The target is a type II toxin-antitoxin system RelE/ParE family toxin from Polaribacter: MVTSISIVWSDKAKADLRYIHDRILDRTKSRNNAKNVKLDILHASKNIEFVEQYQVDEFLGKPFRRIIVRHFKLIYFVESKSSIIILEVFDSYRNPIEIRR
The starting nanobody, like the target numbered sequentially along the chain shown: EVQLQASGGGLVQAGGSLRLSCAASRSISSFRLMGWYRQAPGKQRELVASITRKGKAYYPDSVKGRFAISRDNAENTVYLQMNSLKPEDTAVYYCNTIGRKGRSFWGQGTQVTVSS

Backbone model:
């Protein structure tokens, strides 16, 4: 009866998460703070129970949705009723994500 | 590993058309999402077209009705047909694919310049 959702992180989203972790570590000099932010973002993705649980992203439109974790935004693509792909993660307070990073 | 080769950019006058191609080094039938992004100087990269494995296409409002993405599995190629081009469409265009396990591949950029 319970249907699990397939959640896949793209290489871009994984790199975004590493960048966020490394930047927090560099800024705060705290390995624990950097780890906790990374874990909060990872846990938010694991808590998705159905694909339309979060708002449609206002800039990309359907089928893209977004999750806010602290001040970070996760963008995901709804592939099917049981499958999503995490496409990118970025700091909602900063300038738009640069393509070359 | 998948290599993507984007081509078809160039200089065109406003109102004109261009067709971009993104040729893959292997079959595209298994790619879960393919898309085109663009980046103009001083602006963020933006997604302008995406197409799913089943052929469903999506566009933001800024290009809807003017751009059309398509795929040709026999040629292992994804296309972007750009019509009614405006100077605001001037950018470097990149193709991207998402495969199994989230593997991402990017093509080199191809410059599109739309003069008034």
């Amino acid at each position: 009866m319970v249907t699990s959702i397939s959640i896949v992180w793209s290489d871009k989203a994984k790199a975004d998460l590493r960048y966020i972790h490394d930047r927090i570590l560099d800024r705060t000099k705290s390995r624990n703070n950097a780890k906790n932010v990374k874990l909060d973002i990872l846990h938010a993705s694991k808590n998705i129970e159905f694909v339309e649980q979060y708002q449609v992203d206002e800039f990309l439109g359907k089928p893209f949705r977004r999750i806010i974790v602290r001040h970070f935004k996760l963008i995901y693509f709804v592939e099917s009723k049981s499958s999503i792909i995490i496409l990118e993660v970025f700091d909602s307070y900063r300038n738009p994500i640069e393509i070359r990073r | 590993e998948v290599q993507l080769q984007a081509s078809g950019g160039g200089l065109v006058q406003a109102g004109g058309s261009l067709r971009l191609s993104c040729a893959a080094s292997r079959s595209i039938s298994s790619f879960r999402l393919m898309g085109w992004y663009r980046q103009a100087p001083g602006k963020q990269r933006e997604l302008v077209a995406s197409i799913t494995r089943k052929g469903k296409a999506y566009y933001p409002d800024s290009v809807k009705g003017r751009f059309a993405i398509s795929r040709d599995n026999a040629e292992n190629t994804v296309y972007l047909q750009m019509n009614s081009l405006k100077p605001e469409d001037t950018a470097v265009y990149y193709c991207n694919t998402i495969g199994r396990k989230g593997r991402s591949f990017w093509g080199q950029g191809t410059q599109v310049t739309v003069s008034s």
Every structure here was computed, and every effect on binding is a model's own judgement of the predicted interface; nothing was measured.

## Candidate 1: positions 58 and 104

Two swaps were made to the starting design, the first baseline: Y to F at position 58 in CDR2 and S to T at position 104 in CDR3. Predicted binding was essentially unchanged, and the baseline stayed as it was. Binder Y58 lay against target K62 and P63, and F58 did the same, which suggests that the aromatic ring matters here more than the hydroxyl. The backbone of S104 hydrogen-bonded to target D11. T104 kept that bond, and its side chain added another to the D11 backbone along with some packing, for no clear predicted gain.

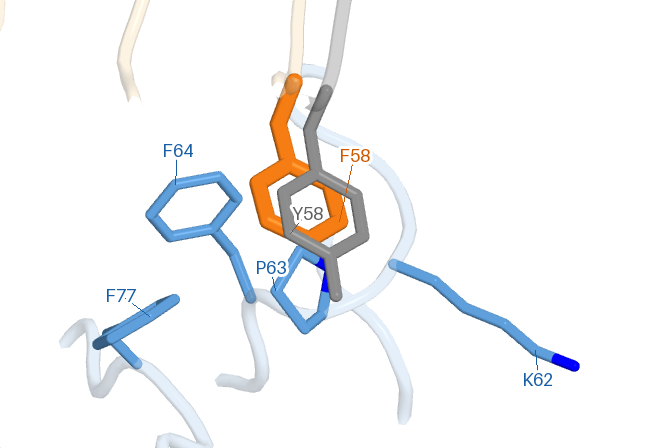
Y58F, with the old side chain in gray, the new one in orange and target residues K62, P63, F64 and F77 in blue. Each close-up shows one of several predicted models, with close polar atoms joined by dashes; some don't hold up in repeat predictions, and the text doesn't count them.

## Candidate 2: positions 98 and 103

In CDR3, I became H at position 98 and R became Y at position 103. The pair made a much poorer predicted binder, and the baseline was kept. Binder I98 had been buried against target I85 and L87, while R103 formed a salt bridge with D11. The model found no reliable placement for the new side chains. A likely reason is that histidine is too polar for a greasy contact and tyrosine cannot supply the positive charge facing D11, but the two effects cannot be separated.

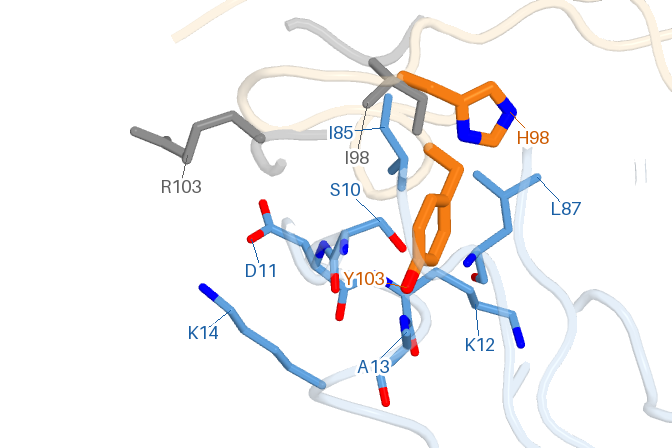
I98H and R103Y laid onto the earlier design's pose, near target residues D11, K14, I85 and L87.

## Candidate 3: positions 33 and 98

L to N at position 33 in CDR1 was combined with I to A at position 98 in CDR3. The calculation strongly disfavored the result, so the baseline did not change. L33 had packed on target F77 and L87, and I98 on I85 and L87, so both touched the same hydrophobic strand surface. No dependable pose emerged for N33 or A98. One swap introduced polarity and the other removed bulk, and either could plausibly weaken a greasy contact.

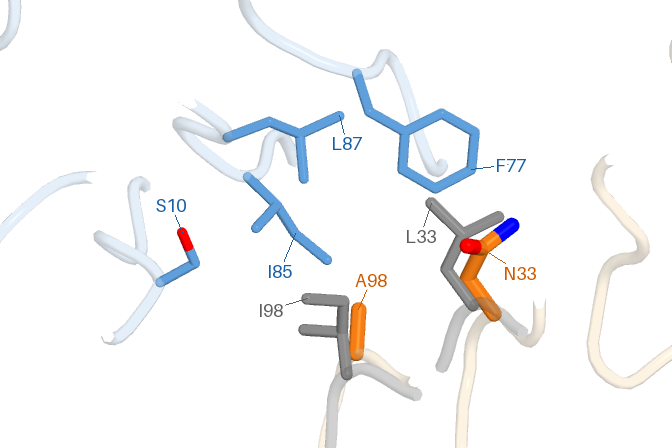
L33N and I98A laid onto the earlier design's pose, with target residues F77, I85 and L87.

## Candidate 4: positions 58 and 104

Here alanine replaced both Y58 in CDR2 and S104 in CDR3. The candidate underperformed the baseline in silico by a wide margin and was not carried forward. Y58 had covered target K62 and P63, and the S104 backbone had bonded to D11. Neither contact could be confirmed afterward, because the predicted pose was unreliable. Alanine is far smaller than tyrosine, so lost contact area at position 58 is a reasonable inference, though the share due to S104A is unknown.

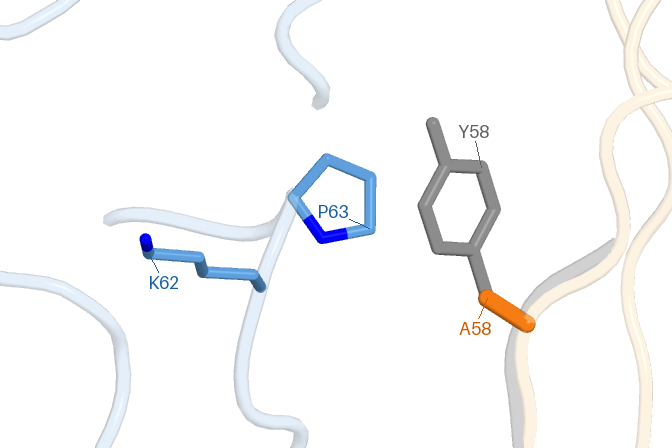
Y58A laid onto the earlier design's pose, beside target residues K62 and P63.

## Candidate 5: positions 32 and 58

The swaps were R to K at position 32 in CDR1 and Y to R at position 58 in CDR2. Predicted binding was greatly reduced, leaving the baseline in place. R32 did several jobs at once: it packed on target E79 and I85, formed a salt bridge with E79 and hydrogen-bonded to S83. Lysine keeps the charge, yet the model could not place K32 or R58 with confidence. At position 58, a positive side chain near target K62 may have been unwelcome.

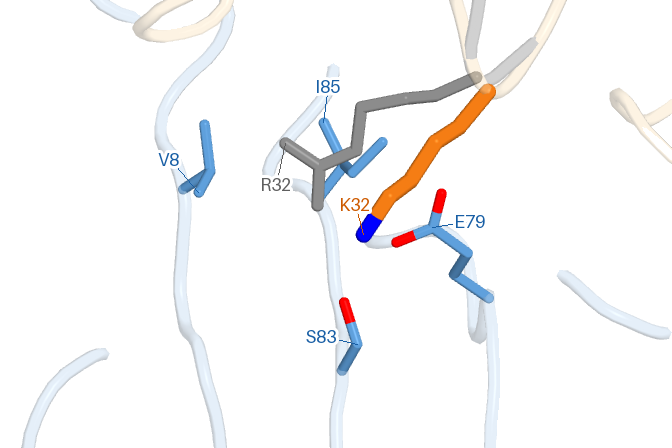
R32K laid onto the earlier design's pose, with target residues E79, S83 and I85.

## Candidate 6: positions 32 and 98

R to H at position 32 in CDR1 came with I to N at position 98 in CDR3. This was a much poorer predicted binder than the baseline, which remained. The swaps touched two neighboring contacts: R32 with target E79, S83 and I85, and I98 with I85 and L87. Neither replacement settled into a trustworthy position. Asparagine is polar where isoleucine had been greasy, which probably did not help, but the pair cannot be untangled.

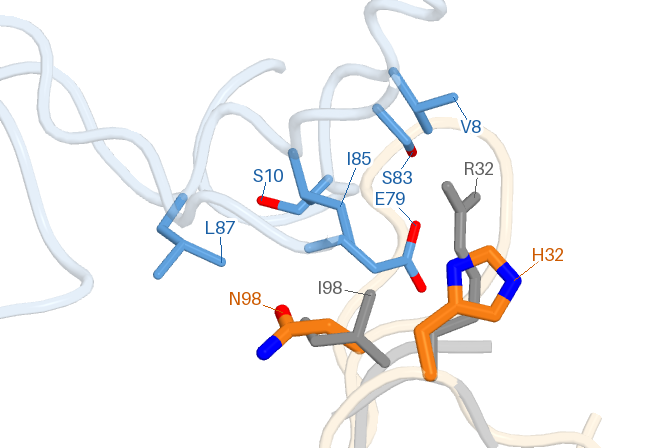
R32H and I98N laid onto the earlier design's pose, near target residues E79, S83, I85 and L87.

## Candidate 7: positions 53 and 58

Both swaps fell in CDR2: R to Q at position 53 and Y to V at position 58. The candidate was disfavored by the calculation, though less severely than some others, and the baseline held. R53 had only grazed target E79, whereas Y58 had packed on K62 and P63. The new contacts could not be read with confidence. Valine is greasy but smaller than tyrosine and has no ring, which may explain part of the loss.

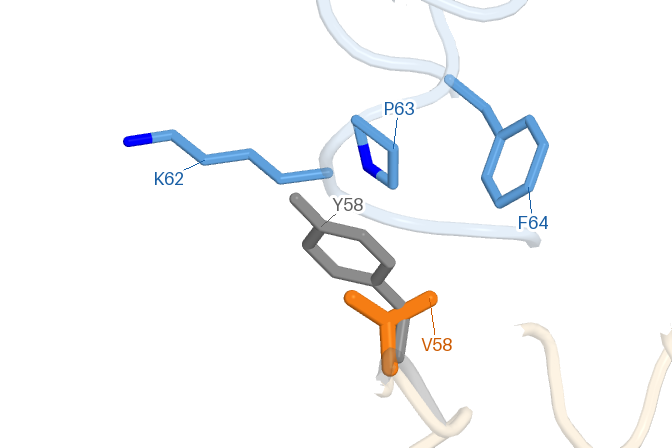
Y58V laid onto the earlier design's pose, with target residues K62, P63 and F64.

## Candidate 8: positions 50 and 102

S became G at position 50 in CDR2, and G became N at position 102 in CDR3. Predicted binding fell sharply, and the baseline was retained. S50 had made only slight contact with target F64. G102 had paired with D11 through a backbone-to-backbone hydrogen bond, which was no longer confidently predicted. Glycine has no side chain, so a likely problem is that asparagine needed room where there was little.

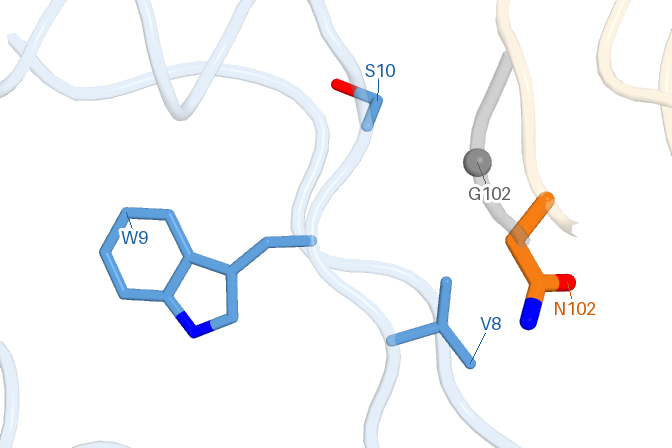
G102N, with target residues V8, W9 and S10.

## Candidate 9: positions 32 and 33

Two adjacent CDR1 residues changed: R to Y at position 32 and L to I at position 33. In silico the candidate fell far short of the baseline, which stayed. R32 had held target E79 by charge, and L33 had packed on F77 and L87. No confident arrangement replaced those contacts. Tyrosine cannot form the salt bridge to E79, a plausible cost. Isoleucine is as greasy as leucine, so any harm from L33I would have to come from shape, which this pair cannot show.

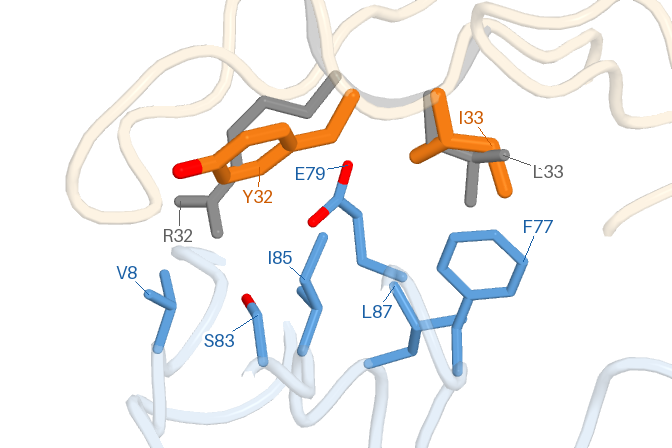
R32Y and L33I, with target residues F77, E79, S83, I85 and L87.

## Candidate 10: positions 32 and 104

R to Y at position 32 appeared again, now with S to T at position 104. The candidate was a poorer predicted binder, and the baseline was not replaced. This time the new contacts could be read. Y32 still packed on target E79 and I85 but lost the salt bridge and the hydrogen bond to S83, so the missing charge is a likely factor. The whole pose also shifted: T104 merely brushed S10, L47 lost L60, I98 lost I85, and L33 exchanged L87 for F64. R53 gained a salt bridge with E79, evidently not enough to compensate.

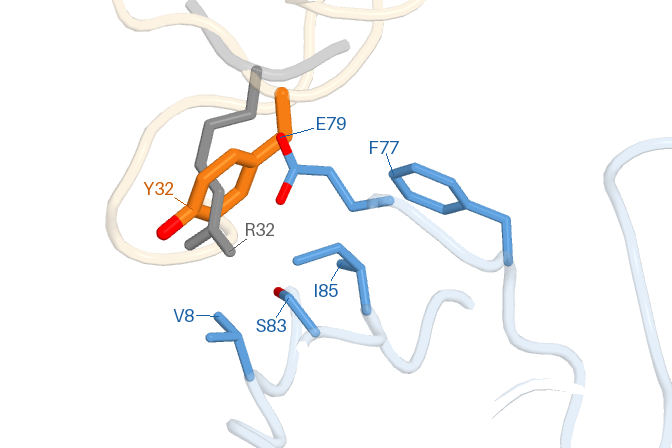
R32Y, with target residues F77, E79, S83 and I85.

## Candidate 11: positions 57 and 59

A to G at position 57 and Y to I at position 59 were both in CDR2. The candidate outperformed the baseline in silico and became the new baseline. Neither residue had a steady contact with the target before or after, so the contacts do not explain the gain, and nothing shows which swap mattered.

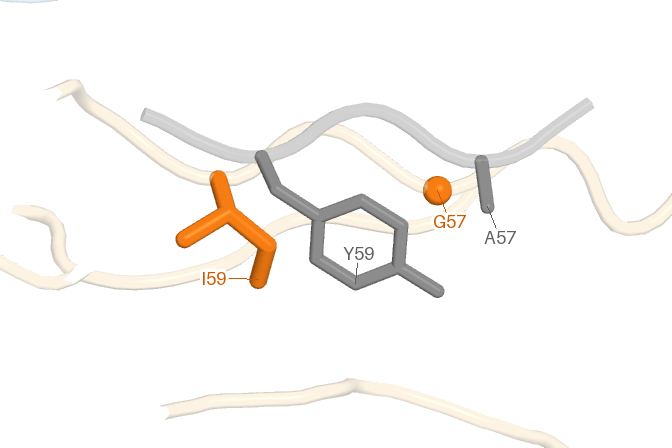
A57G and Y59I, with no target residue close enough to be drawn.

## Candidate 12: positions 58 and 103

On the new baseline, Y became V at position 58 and R became K at position 103. Predicted binding was reduced, and the baseline stayed. K103 formed a salt bridge with target D11, which R103 had barely reached in this baseline, so the loss occurred despite a gained charge pair. V58 packed on F64 instead of P63. Losing the aromatic ring is a plausible cause, in keeping with the earlier valine candidate.

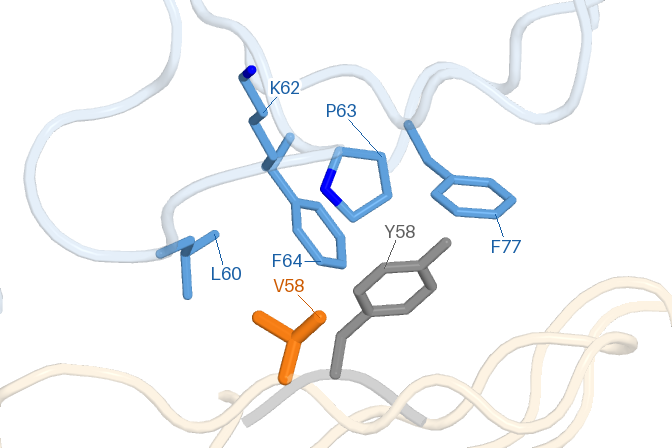
Y58V, with target residues L60, K62, P63, F64 and F77.

## Candidate 13: positions 32 and 50

The swaps were R to S at position 32 in CDR1 and S to R at position 50 in CDR2. The calculation heavily disfavored them, and the baseline was unchanged. S32 still hydrogen-bonded to and packed on target E79, but lost the salt bridge, the S83 bond and the I85 contact. R50 gained a salt bridge with E88 as the pose shifted and framework L47 lost F64. Serine is small and uncharged, so it probably could not do arginine's work.

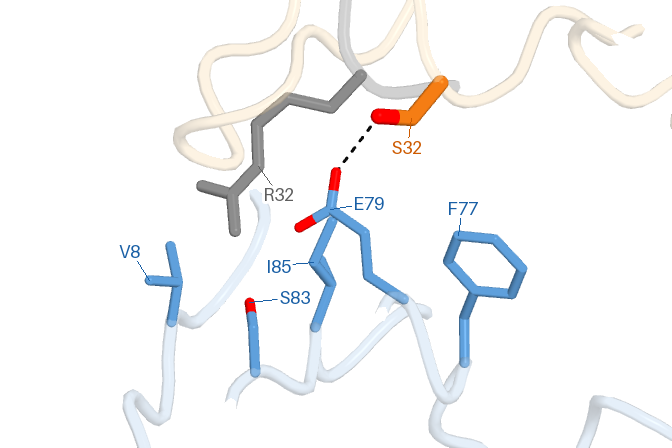
R32S, with target residues F77, E79, S83 and I85.

## Candidate 14: positions 56 and 58

K to E at position 56 joined Y to F at position 58, both in CDR2. Predicted binding was about level with the baseline, which was kept. Position 56 had no steady target contact with either side chain, so even a reversed charge there seemed to matter little. F58 packed on target P63 just as Y58 had, again suggesting that the ring suffices.

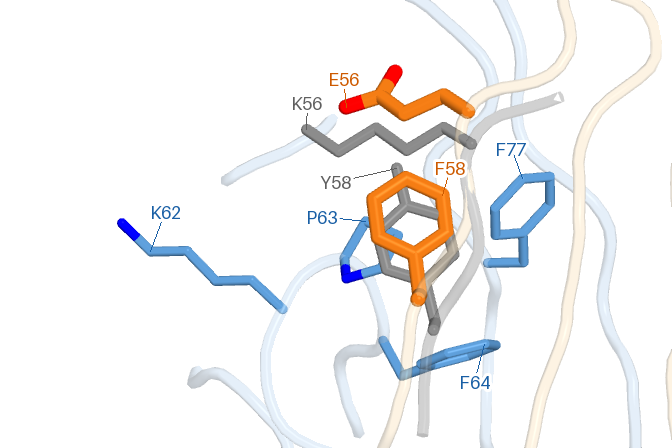
K56E and Y58F, with target residues K62, P63, F64 and F77.

## Candidate 15: positions 101 and 102

In CDR3, K became M at position 101 and G became V at position 102. The candidate was a much poorer predicted binder, so the baseline remained. K101 had only skimmed target V8 and W9, while G102 had its backbone hydrogen bond with D11. Both residues ended without steady contact. As with asparagine, a side chain at position 102 may simply have been too large.

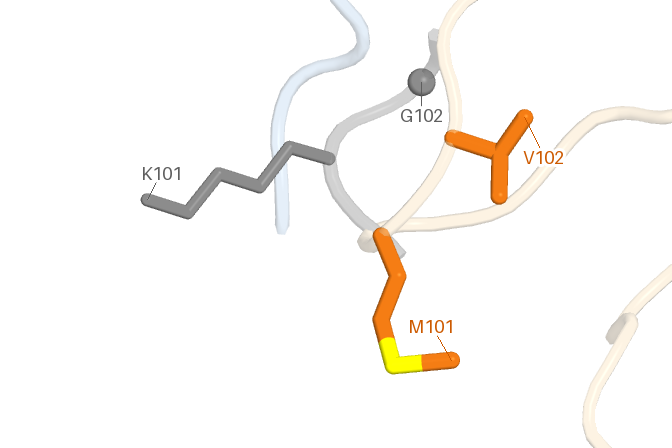
K101M and G102V, with the old binder laid onto the new pose and no target residue close enough to be drawn.

## Candidate 16: positions 52 and 104

T to N at position 52 in CDR2 was paired with S to T at position 104 in CDR3. This was a better predicted binder and became the new baseline. N52 gave up the packing of T52 on target F77. T104 kept both hydrogen bonds to D11, one from its backbone and one from its side chain, and added packing. That extra contact may have helped, but the same swap had brought no clear gain beside Y58F, so the credit remains open.

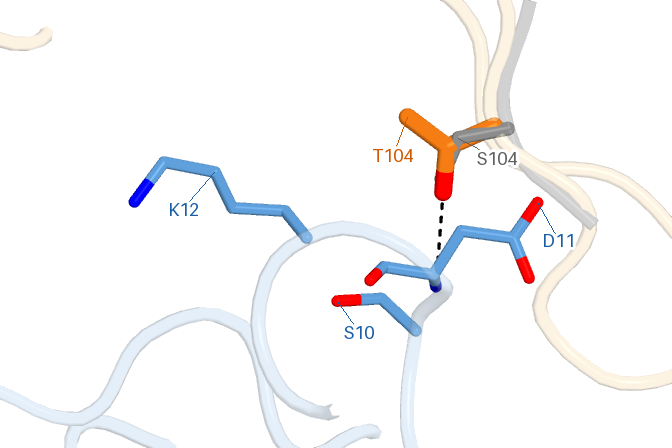
S104T, with target residues S10, D11 and K12.

## Candidate 17: positions 33 and 102

L became H at position 33 in CDR1, and G became R at position 102 in CDR3. Predicted binding dropped steeply, and the baseline stayed. The L33 packing on target F77 and L87 and the G102 backbone bond to D11 were both replaced by uncertain placements. Arginine is much bulkier than glycine, and histidine more polar than leucine; either is a plausible fault.

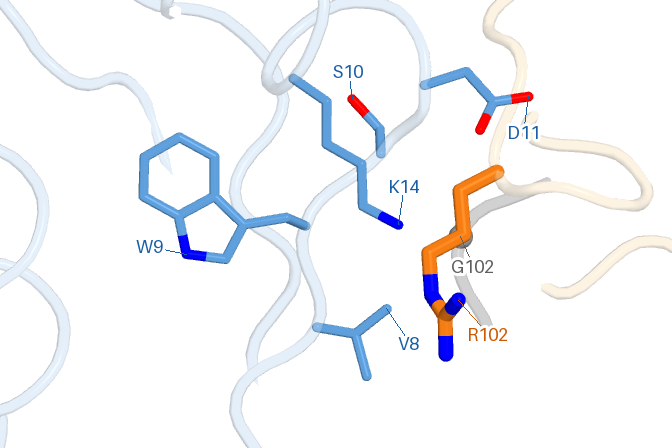
G102R, with target residues V8, W9, S10, D11 and K14.

## Candidate 18: positions 58 and 104

Y to F at position 58 was combined with T to D at position 104. The calculation favored this candidate, which became the baseline. F58 kept the packing on target P63 and F77. D104 retained the backbone bond to D11, and its side chain now hydrogen-bonded to the backbone of both D11 and K12. It also placed one negative charge near another, at D11. The added bond may have outweighed that repulsion. Y58F had looked neutral in earlier pairs, which hints at T104D without proving it.

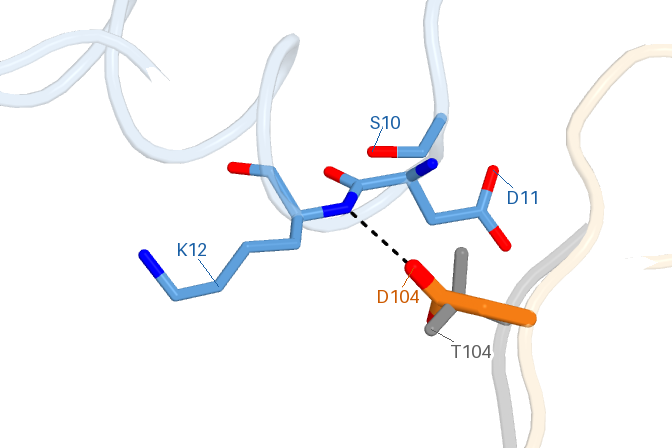
T104D, with target residues S10, D11 and K12.

## The final design

The last candidate was the best overall, and by a wide margin a better predicted binder than the starting design. It carried A57G, Y59I, T52N, Y58F and S104D, and its predicted interface was moderately confident.

The final nanobody: EVQLQASGGGLVQAGGSLRLSCAASRSISSFRLMGWYRQAPGKQRELVASINRKGKGFIPDSVKGRFAISRDNAENTVYLQMNSLKPEDTAVYYCNTIGRKGRDFWGQGTQVTVSS

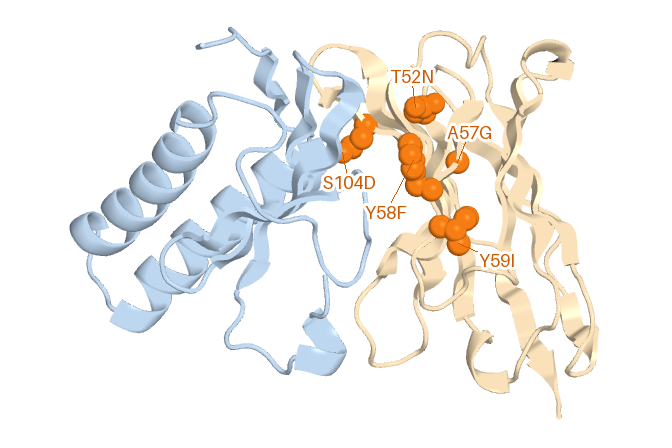
The whole final complex, with the target in pale blue, the binder in pale orange and the side chains that differ from the start as orange spheres.

## What this target wants from a binder

The predictions favor arginine at position 32, where it combines packing with charge and hydrogen bonding against target E79, I85 and S83. Lysine, histidine, tyrosine and serine all appeared in poorer candidates, though always with a second swap. Positions 33 and 98 favor large greasy side chains against F77, I85 and L87. Polar replacements at either, or alanine at 98, are best avoided; isoleucine at 33 was never tested alone.

Position 58 favors an aromatic ring over P63. Phenylalanine served as well as tyrosine, while alanine, valine and arginine came only in poorer pairs. Position 102 favors glycine, since asparagine, valine and arginine each accompanied a large predicted loss. Arginine at 103 suits the acidic D11, and arginine at 53 reached E79 in the final design, but neither position was tested in isolation.

Position 104 favors a small polar side chain that can hydrogen-bond to the backbone around D11. Aspartate did so in the best design, despite its like charge. Finally, the CDR2 swaps at 52, 57 and 59 came with gains that their contacts do not explain, so they are worth testing singly before anyone builds a rule on them.